Interviewer: The target is a peptidoglycan-binding domain-containing protein from Actinomyces, possibly just one domain of it.

Target sequence: MTIIRKIGVGMASVALLISATGPANAATAGAESATARPRCAATAPKKITTGSTAWVPAAKTRGSIDCWLAYDLAGYNSATYRLQESLKAAEGKAITVDGCFGQATKTAVLQVQARYGLIQDGIYGPSTGGAMKWRGSNGSIGKWL

Starting binder, 63 residues: SETLSEKMKKMFDKFYKEHEDFYEKYPNDDDYGGANMSEEDFEKFVKLSDELDKRLDEIRAAA

Structure prediction before any mutation:
């Protein structure tokens, strides 16, 4: 509401070309992620149904596992590494565990989301994490408690 | 020869073993978002996470 009023003052034409007409899907996904959850950038322990503890994606902000991971050209992320570790070991996905959320990792997340009846957006979040299986530190496979 | 994934896994295991007192003090994800963890320890968690990322990035760069 207020944004449109202010944009219309002296520089609206240029700002509209740059900010308002960008790729709606990418901007919407980025805005939703930034508004709803921080990006996962750390790892935290999470108890699983076997009694073991898995290392799971977490934020560097309070709120811990309430964070997201998606396709990212920027490179290595230890939270991505832990996601990939369980996608491979617990969900049987043939991916490289390298900490880089590339196309293979996105495909694995889509397949897990399809498997568990989730929204298939290729974006890891707490709903996907809570539905999928995880490898505990003792090697057991279980879901989040 | 040891794969990149194997080197990273070894570094993860070593890193958590080196700091196991911290992670045993905070063994639940709820600890990291709530009042159970002091501001000082949360800042330590962030620093440990940054150091882990640095070590793993060095392994990737050397491969």
């Amino acid at each position: 509401m207020t944004i449109i009023r202010k944009i219309g003052v002296g520089m609206a034409s240029v700002a509209l070309l740059i900010s308002a007409t960008g790729p709606a899907n990418a901007a919407t996904a980025g805005a939703e992620s930034a508004t709803a959850r921080p990006r996962c950038a750390a790892t935290a322990p999470k108890k699983i149904t076997t009694g073991s503890t898995a290392w799971v994606p977490a934020a560097k902000t309070r709120g811990s596992i309430d964070c997201w991971l998606a396709y990212d050209l920027a490179g290595y992320n230890s939270a991505t590494y832990r996601l990939q570790e369980s996608l491979k070991a617990a969900e049987g996905k043939a991916i490289t565990v390298d900490g880089c959320f590339g196309q293979a990792t996105k495909t694995a997340v889509l397949q897990v989301q399809a498997r568990y009846g989730l929204i298939q957006d290729g974006i890891y979040g707490p709903s996907t994490g809570g539905a999928m299986k995880w490898r505990g530190s003792n090697g057991s496979i279980g879901k989040w408690l | 020869s040891e794969t990149l994934s194997e080197k990273m896994k070894k570094m993860f295991d070593k890193f958590y073993k080196e700091h196991e007192d911290f992670y045993e003090k905070y063994p639940n994800d709820d600890d990291y978002g709530g009042a159970n963890m002091s501001e000082e320890d949360f800042e330590k968690f962030v620093k440990l996470s940054d150091e882990l990322d640095k070590r793993l990035d060095e392994i990737r760069a050397a491969a």

What is the site like?

Designer: It spans target strands carrying Thr43 and Trp55, a basic loop around Lys60 and Arg62, and a helix bearing Ser78, Tyr81 and Arg82. The binder presents two helices and their connecting loop. All structures and binding effects here are computed, not measured, and may be mistaken.

Interviewer: Each binder edit is compared with the reference, the best design so far. What about aspartate 53 to leucine?

Designer: The aspartate forms a salt bridge with target Lys60 and hydrogen-bonds to Ser78. This variant scores far below the reference. No reliable pose emerges, plausibly because leucine can make neither bond.

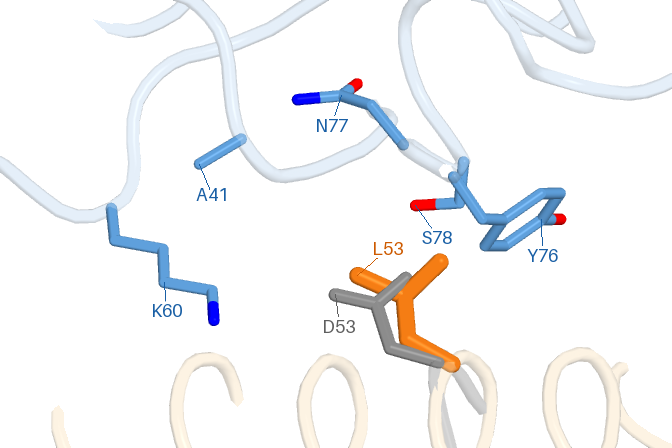
Aspartate 53 to leucine, overlaid on the reference pose, with the old side chain gray, the new orange, and target residues including Lys60 and Ser78 blue. Each close-up shows one of several predicted models, with close polar atoms joined by dashes; the discussion ignores those that don't recur across predictions.

Interviewer: Phenylalanine 45 to leucine, with arginine 60 to lysine?

Designer: The ring rests on target Ala42 and Thr43, the arginine on Tyr76. The pair is far inferior by the score, with uncertain placement. Both replacements offer less packing surface, but either could be responsible.

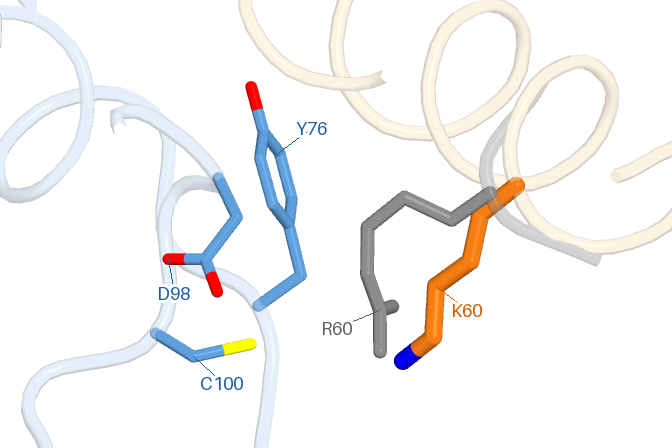
Arginine 60 to lysine, overlaid near target Tyr76.

Interviewer: Leucine 56 and arginine 60, both to tryptophan?

Designer: Both originals lean on target Tyr76. The variant scores far lower and has no dependable pose. Two bulky rings may crowd this patch.

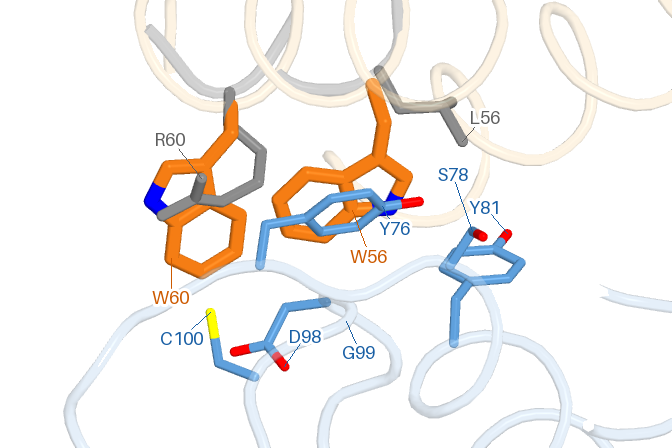
Leucine 56 and arginine 60 to tryptophan, overlaid near target Tyr76 and Tyr81.

Interviewer: Aspartate 53 to threonine?

Designer: Again the bonds to target Lys60 and Ser78 are at stake. Threonine scores far below, without a convincing pose. Since leucine fares similarly, the carboxylate probably matters, and a hydroxyl is no substitute.

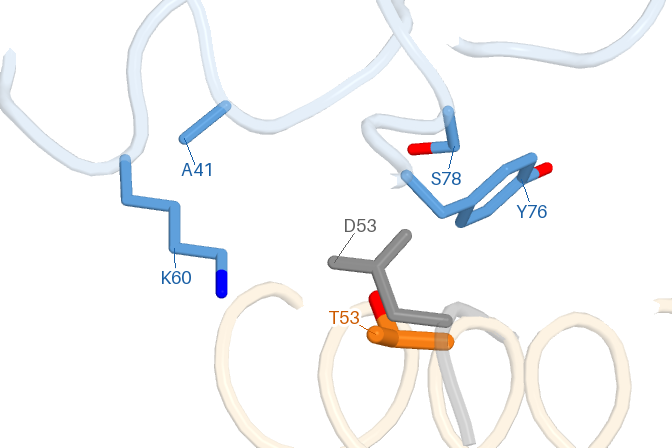
Aspartate 53 to threonine, overlaid near target Lys60 and Ser78.

Interviewer: Tyrosine 16 to glutamine?

Designer: The tyrosine hydrogen-bonds to target Thr43 and packs against Trp55. By the score, glutamine is far inferior, and docking becomes uncertain. An amide can hydrogen-bond but probably cannot replace the ring's packing.

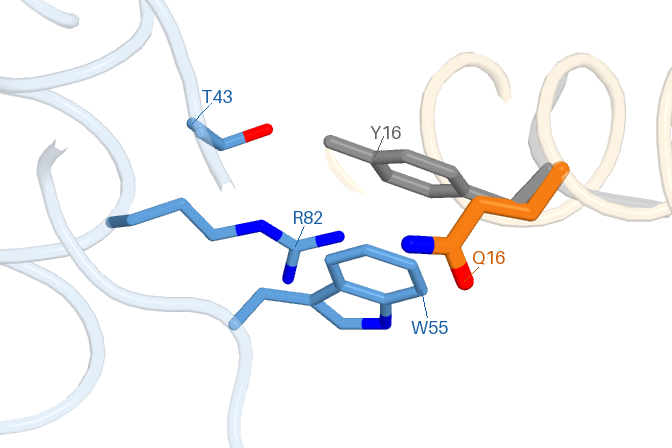
Tyrosine 16 to glutamine, overlaid near target Thr43 and Trp55.

Interviewer: Leucine 56 to methionine?

Designer: The leucine touches target Tyr76. This variant scores far above the reference and replaces it. Methionine contacts target Asn77, Ser78 and Tyr81, although binder Met8 leaves target Asp98. A flexible, unbranched chain likely fits against the target helix more easily.

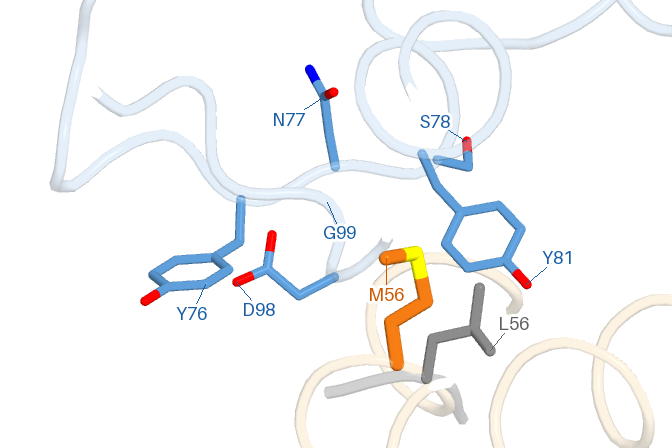
Leucine 56 to methionine, beside target Tyr76, Asn77, Ser78 and Tyr81.

Interviewer: Aspartate 30 to glycine?

Designer: This loop residue has no consistent target contact. The variant scores far lower, with no trustworthy pose. Contacts don't explain that; glycine may loosen the binder's loop.

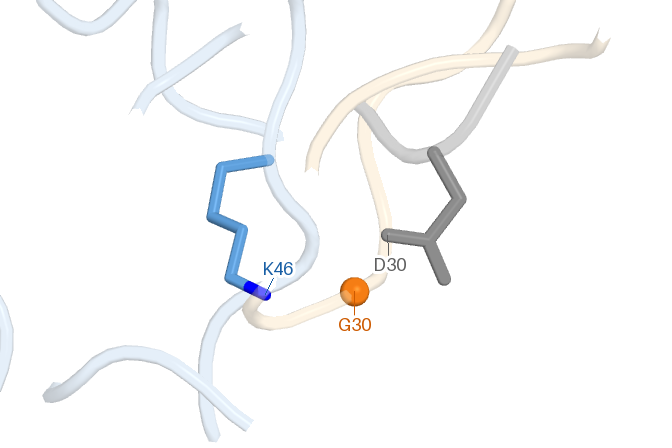
Aspartate 30 to glycine, overlaid near target Lys46.

Interviewer: Valine 46 to glutamate?

Designer: Valine, on the second helix, sits against target Lys60. The variant is far inferior by the score. Glutamate touches target Thr61 instead of pairing with the lysine, and binder Asp29 loses its links to target Pro45 and Lys46. That disturbance may be the cost.

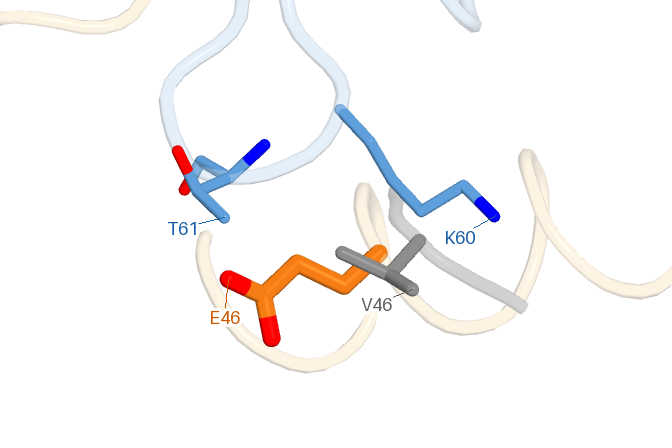
Valine 46 to glutamate, beside target Lys60 and Thr61.

Interviewer: Valine 46 to lysine?

Designer: From the same valine contact with target Lys60, this too scores far below. The new lysine still touches Lys60, but binder Phe42 no longer does. With both charges faring poorly, the position seems to prefer something compact and nonpolar.

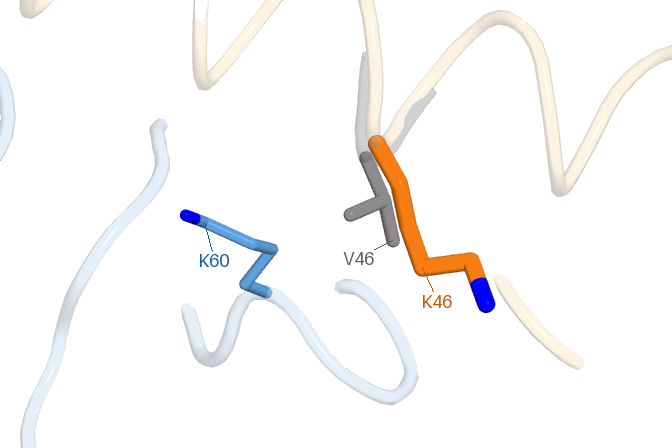
Valine 46 to lysine, beside target Lys60.

Interviewer: Glycine 33 to phenylalanine, with aspartate 50 to tyrosine?

Designer: The glycine's backbone hydrogen-bonds to target Arg62, and the aspartate pairs with Lys60. Together the edits score far lower, leaving the pose unresolved. Loop crowding, the missing charge, or both could explain it.

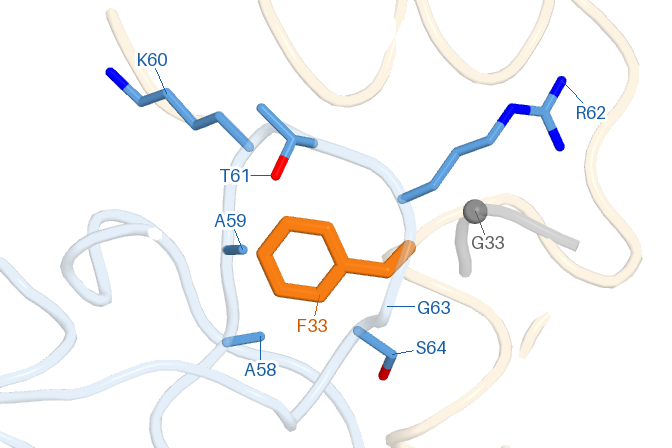
Glycine 33 to phenylalanine, overlaid near target Ala58 through Ser64.

Interviewer: Tyrosine 16 to lysine?

Designer: This removes the tyrosine's contacts with target Thr43 and Trp55. It is far inferior by the score and lacks a reliable pose. As with glutamine, the missing aromatic ring is the likely reason.

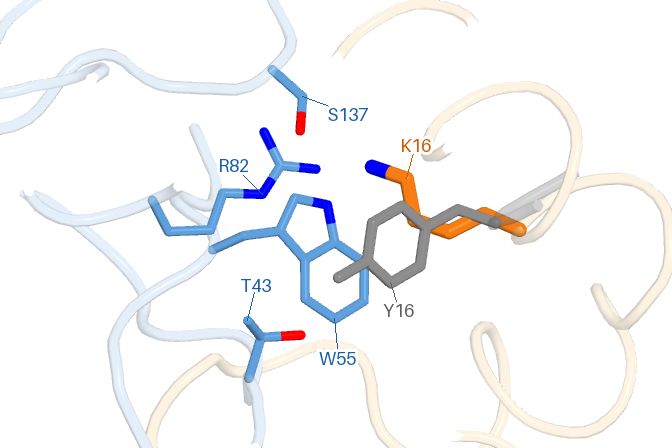
Tyrosine 16 to lysine, overlaid near target Thr43, Trp55 and Arg82.

Interviewer: Lysine 9 to aspartate?

Designer: The lysine's backbone hydrogen-bonds to target Tyr81. Scoring far above the reference, this variant takes its place. Aspartate forms a salt bridge with target Arg135, despite lying near the like-charged Glu85. The pose shifts: binder Phe12 moves onto target Trp55, and binder Tyr16 trades its bond to target Thr43 for packing on Pro45. Both the charge pairing and the repositioning may help.

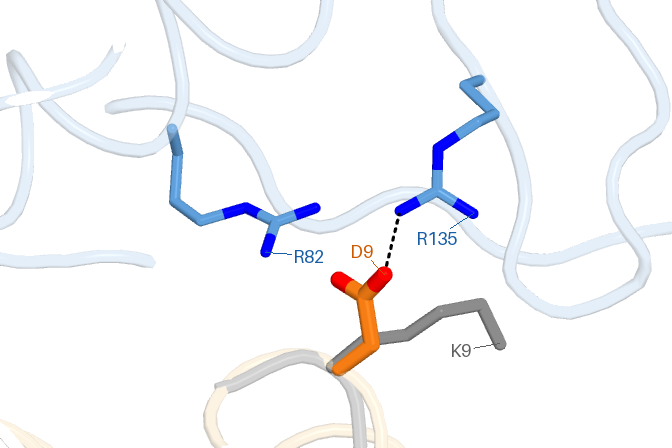
Lysine 9 to aspartate near target Arg82 and Arg135, with the earlier binder overlaid on the new pose.

Interviewer: Proline 27 to valine, with serine 49 to glutamine?

Designer: The proline grazes target Lys47, and the serine touches Lys60. The pair is superior by the score and becomes the reference. Valine packs against target Pro45 and makes a backbone hydrogen bond with Lys47. Glutamine lies against target Ala42 and Lys60, hydrogen-bonding to Thr43 and Ser78. Valine supplies a backbone NH that proline lacks, and glutamine reaches farther than serine, so either could contribute.

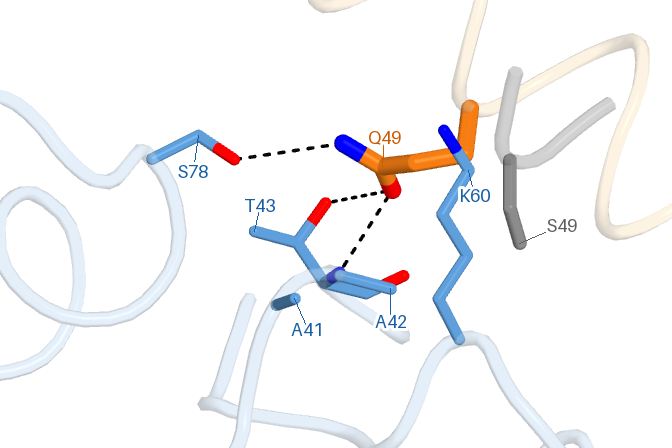
Serine 49 to glutamine, beside target Ala42, Thr43, Lys60 and Ser78.

Interviewer: Methionine 8 to aspartate, with glutamate 24 to aspartate?

Designer: The methionine rests on target Tyr81, while the glutamate only brushes Lys47. This variant scores far below. Binder Asp8 pairs with target Arg82, and binder Asp24 has no lasting contact. Lost packing on Tyr81 may outweigh the salt bridge, though the edits can't be separated.

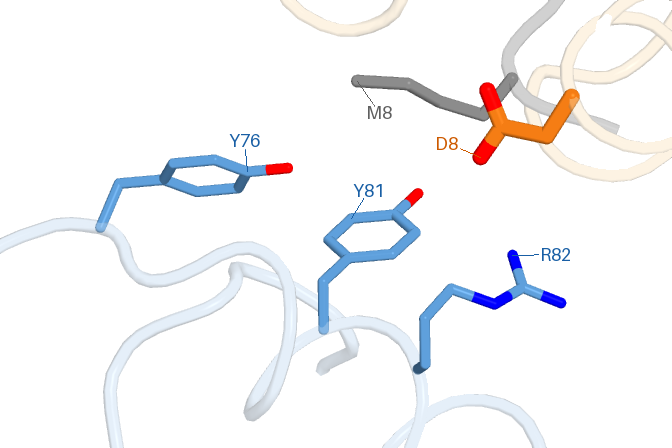
Methionine 8 to aspartate, beside target Tyr81 and Arg82.

Interviewer: Phenylalanine 12 to aspartate?

Designer: The ring packs against target Trp55 and Arg82. By the score, aspartate is far inferior. It still touches Trp55 and gains a salt bridge to Arg82, but binder Gln49 loses its bond to target Ser78. A small charged group probably fills this space poorly.

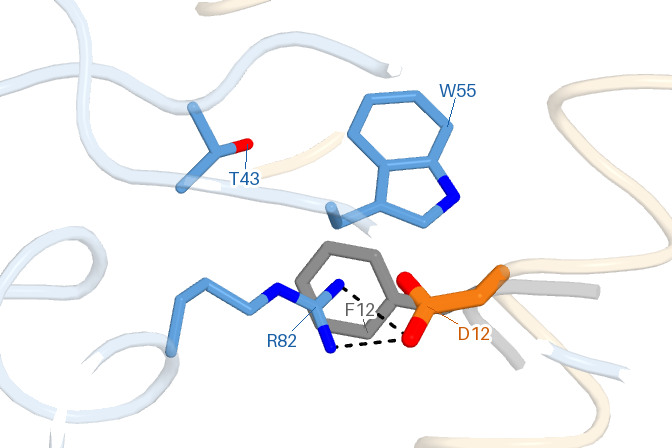
Phenylalanine 12 to aspartate, beside target Trp55 and Arg82.

Interviewer: Phenylalanine 12 to tyrosine, with arginine 60 to glutamate?

Designer: The phenylalanine contacts target Trp55 and Arg82, the arginine Tyr76. The variant scores below the reference. Tyrosine keeps both contacts, while glutamate hardly reaches Tyr76. That thinner packing may be the cause, though the added hydroxyl could also matter.

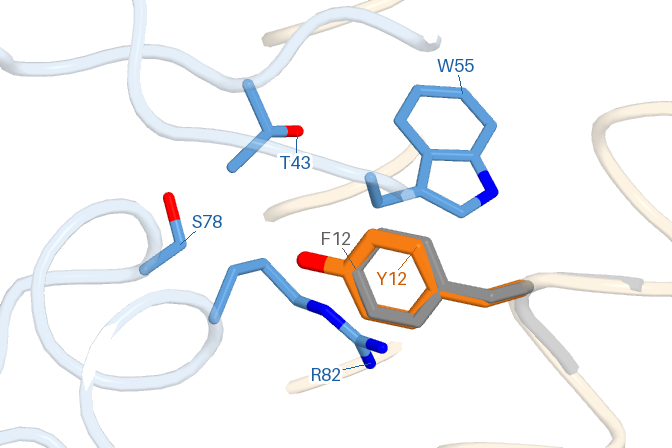
Phenylalanine 12 to tyrosine, beside target Trp55 and Arg82.

Interviewer: Phenylalanine 42 to aspartate?

Designer: The ring lies along target Lys60, Thr61 and Arg62. The variant scores about level with the reference, which stays. Aspartate touches target Arg62 and hydrogen-bonds to its backbone, while the binder's loop rearranges its contacts. Polar bonding may offset the lost packing.

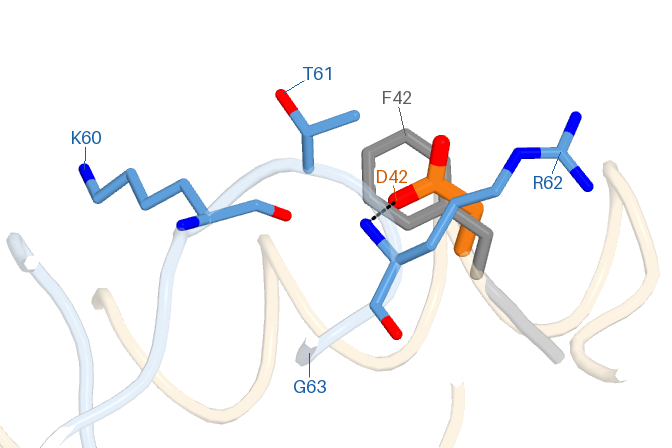
Phenylalanine 42 to aspartate, beside target Lys60 through Gly63.

Interviewer: Which design is best overall?

Designer: The one combining leucine 56 to methionine, lysine 9 to aspartate, proline 27 to valine and serine 49 to glutamine. It scores far above the start, with a confidently predicted interface.

Final binder: SETLSEKMDKMFDKFYKEHEDFYEKYVNDDDYGGANMSEEDFEKFVKLQDELDKRMDEIRAAA

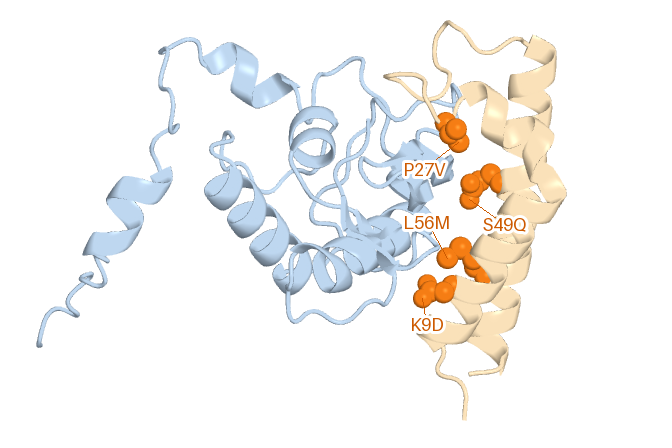
The final complex, with the target pale blue, the binder pale orange and the changed side chains as orange spheres.

Interviewer: What does this target want from a binder?

Designer: The predictions favor aromatic rings at binder Phe12 and Tyr16 against target Trp55, and flexible Met56 against target Ser78 and Tyr81. They favor carboxylates at binder Asp9, facing target Arg135, and binder Asp53, near target Ser78 and Lys60. Binder Val27 and Gln49 are supported as a pair, bonding to the target's strands. Keeping binder Met8, Gly33, Phe45, Asp50 and Arg60 looks prudent, although each changes only alongside another edit.

The predictions discourage charge at binder position 46, glycine at 30, tryptophans at both 56 and 60, and trading the ring at 12 for a salt bridge. Binder position 42 appears more tolerant, accepting either phenylalanine or aspartate.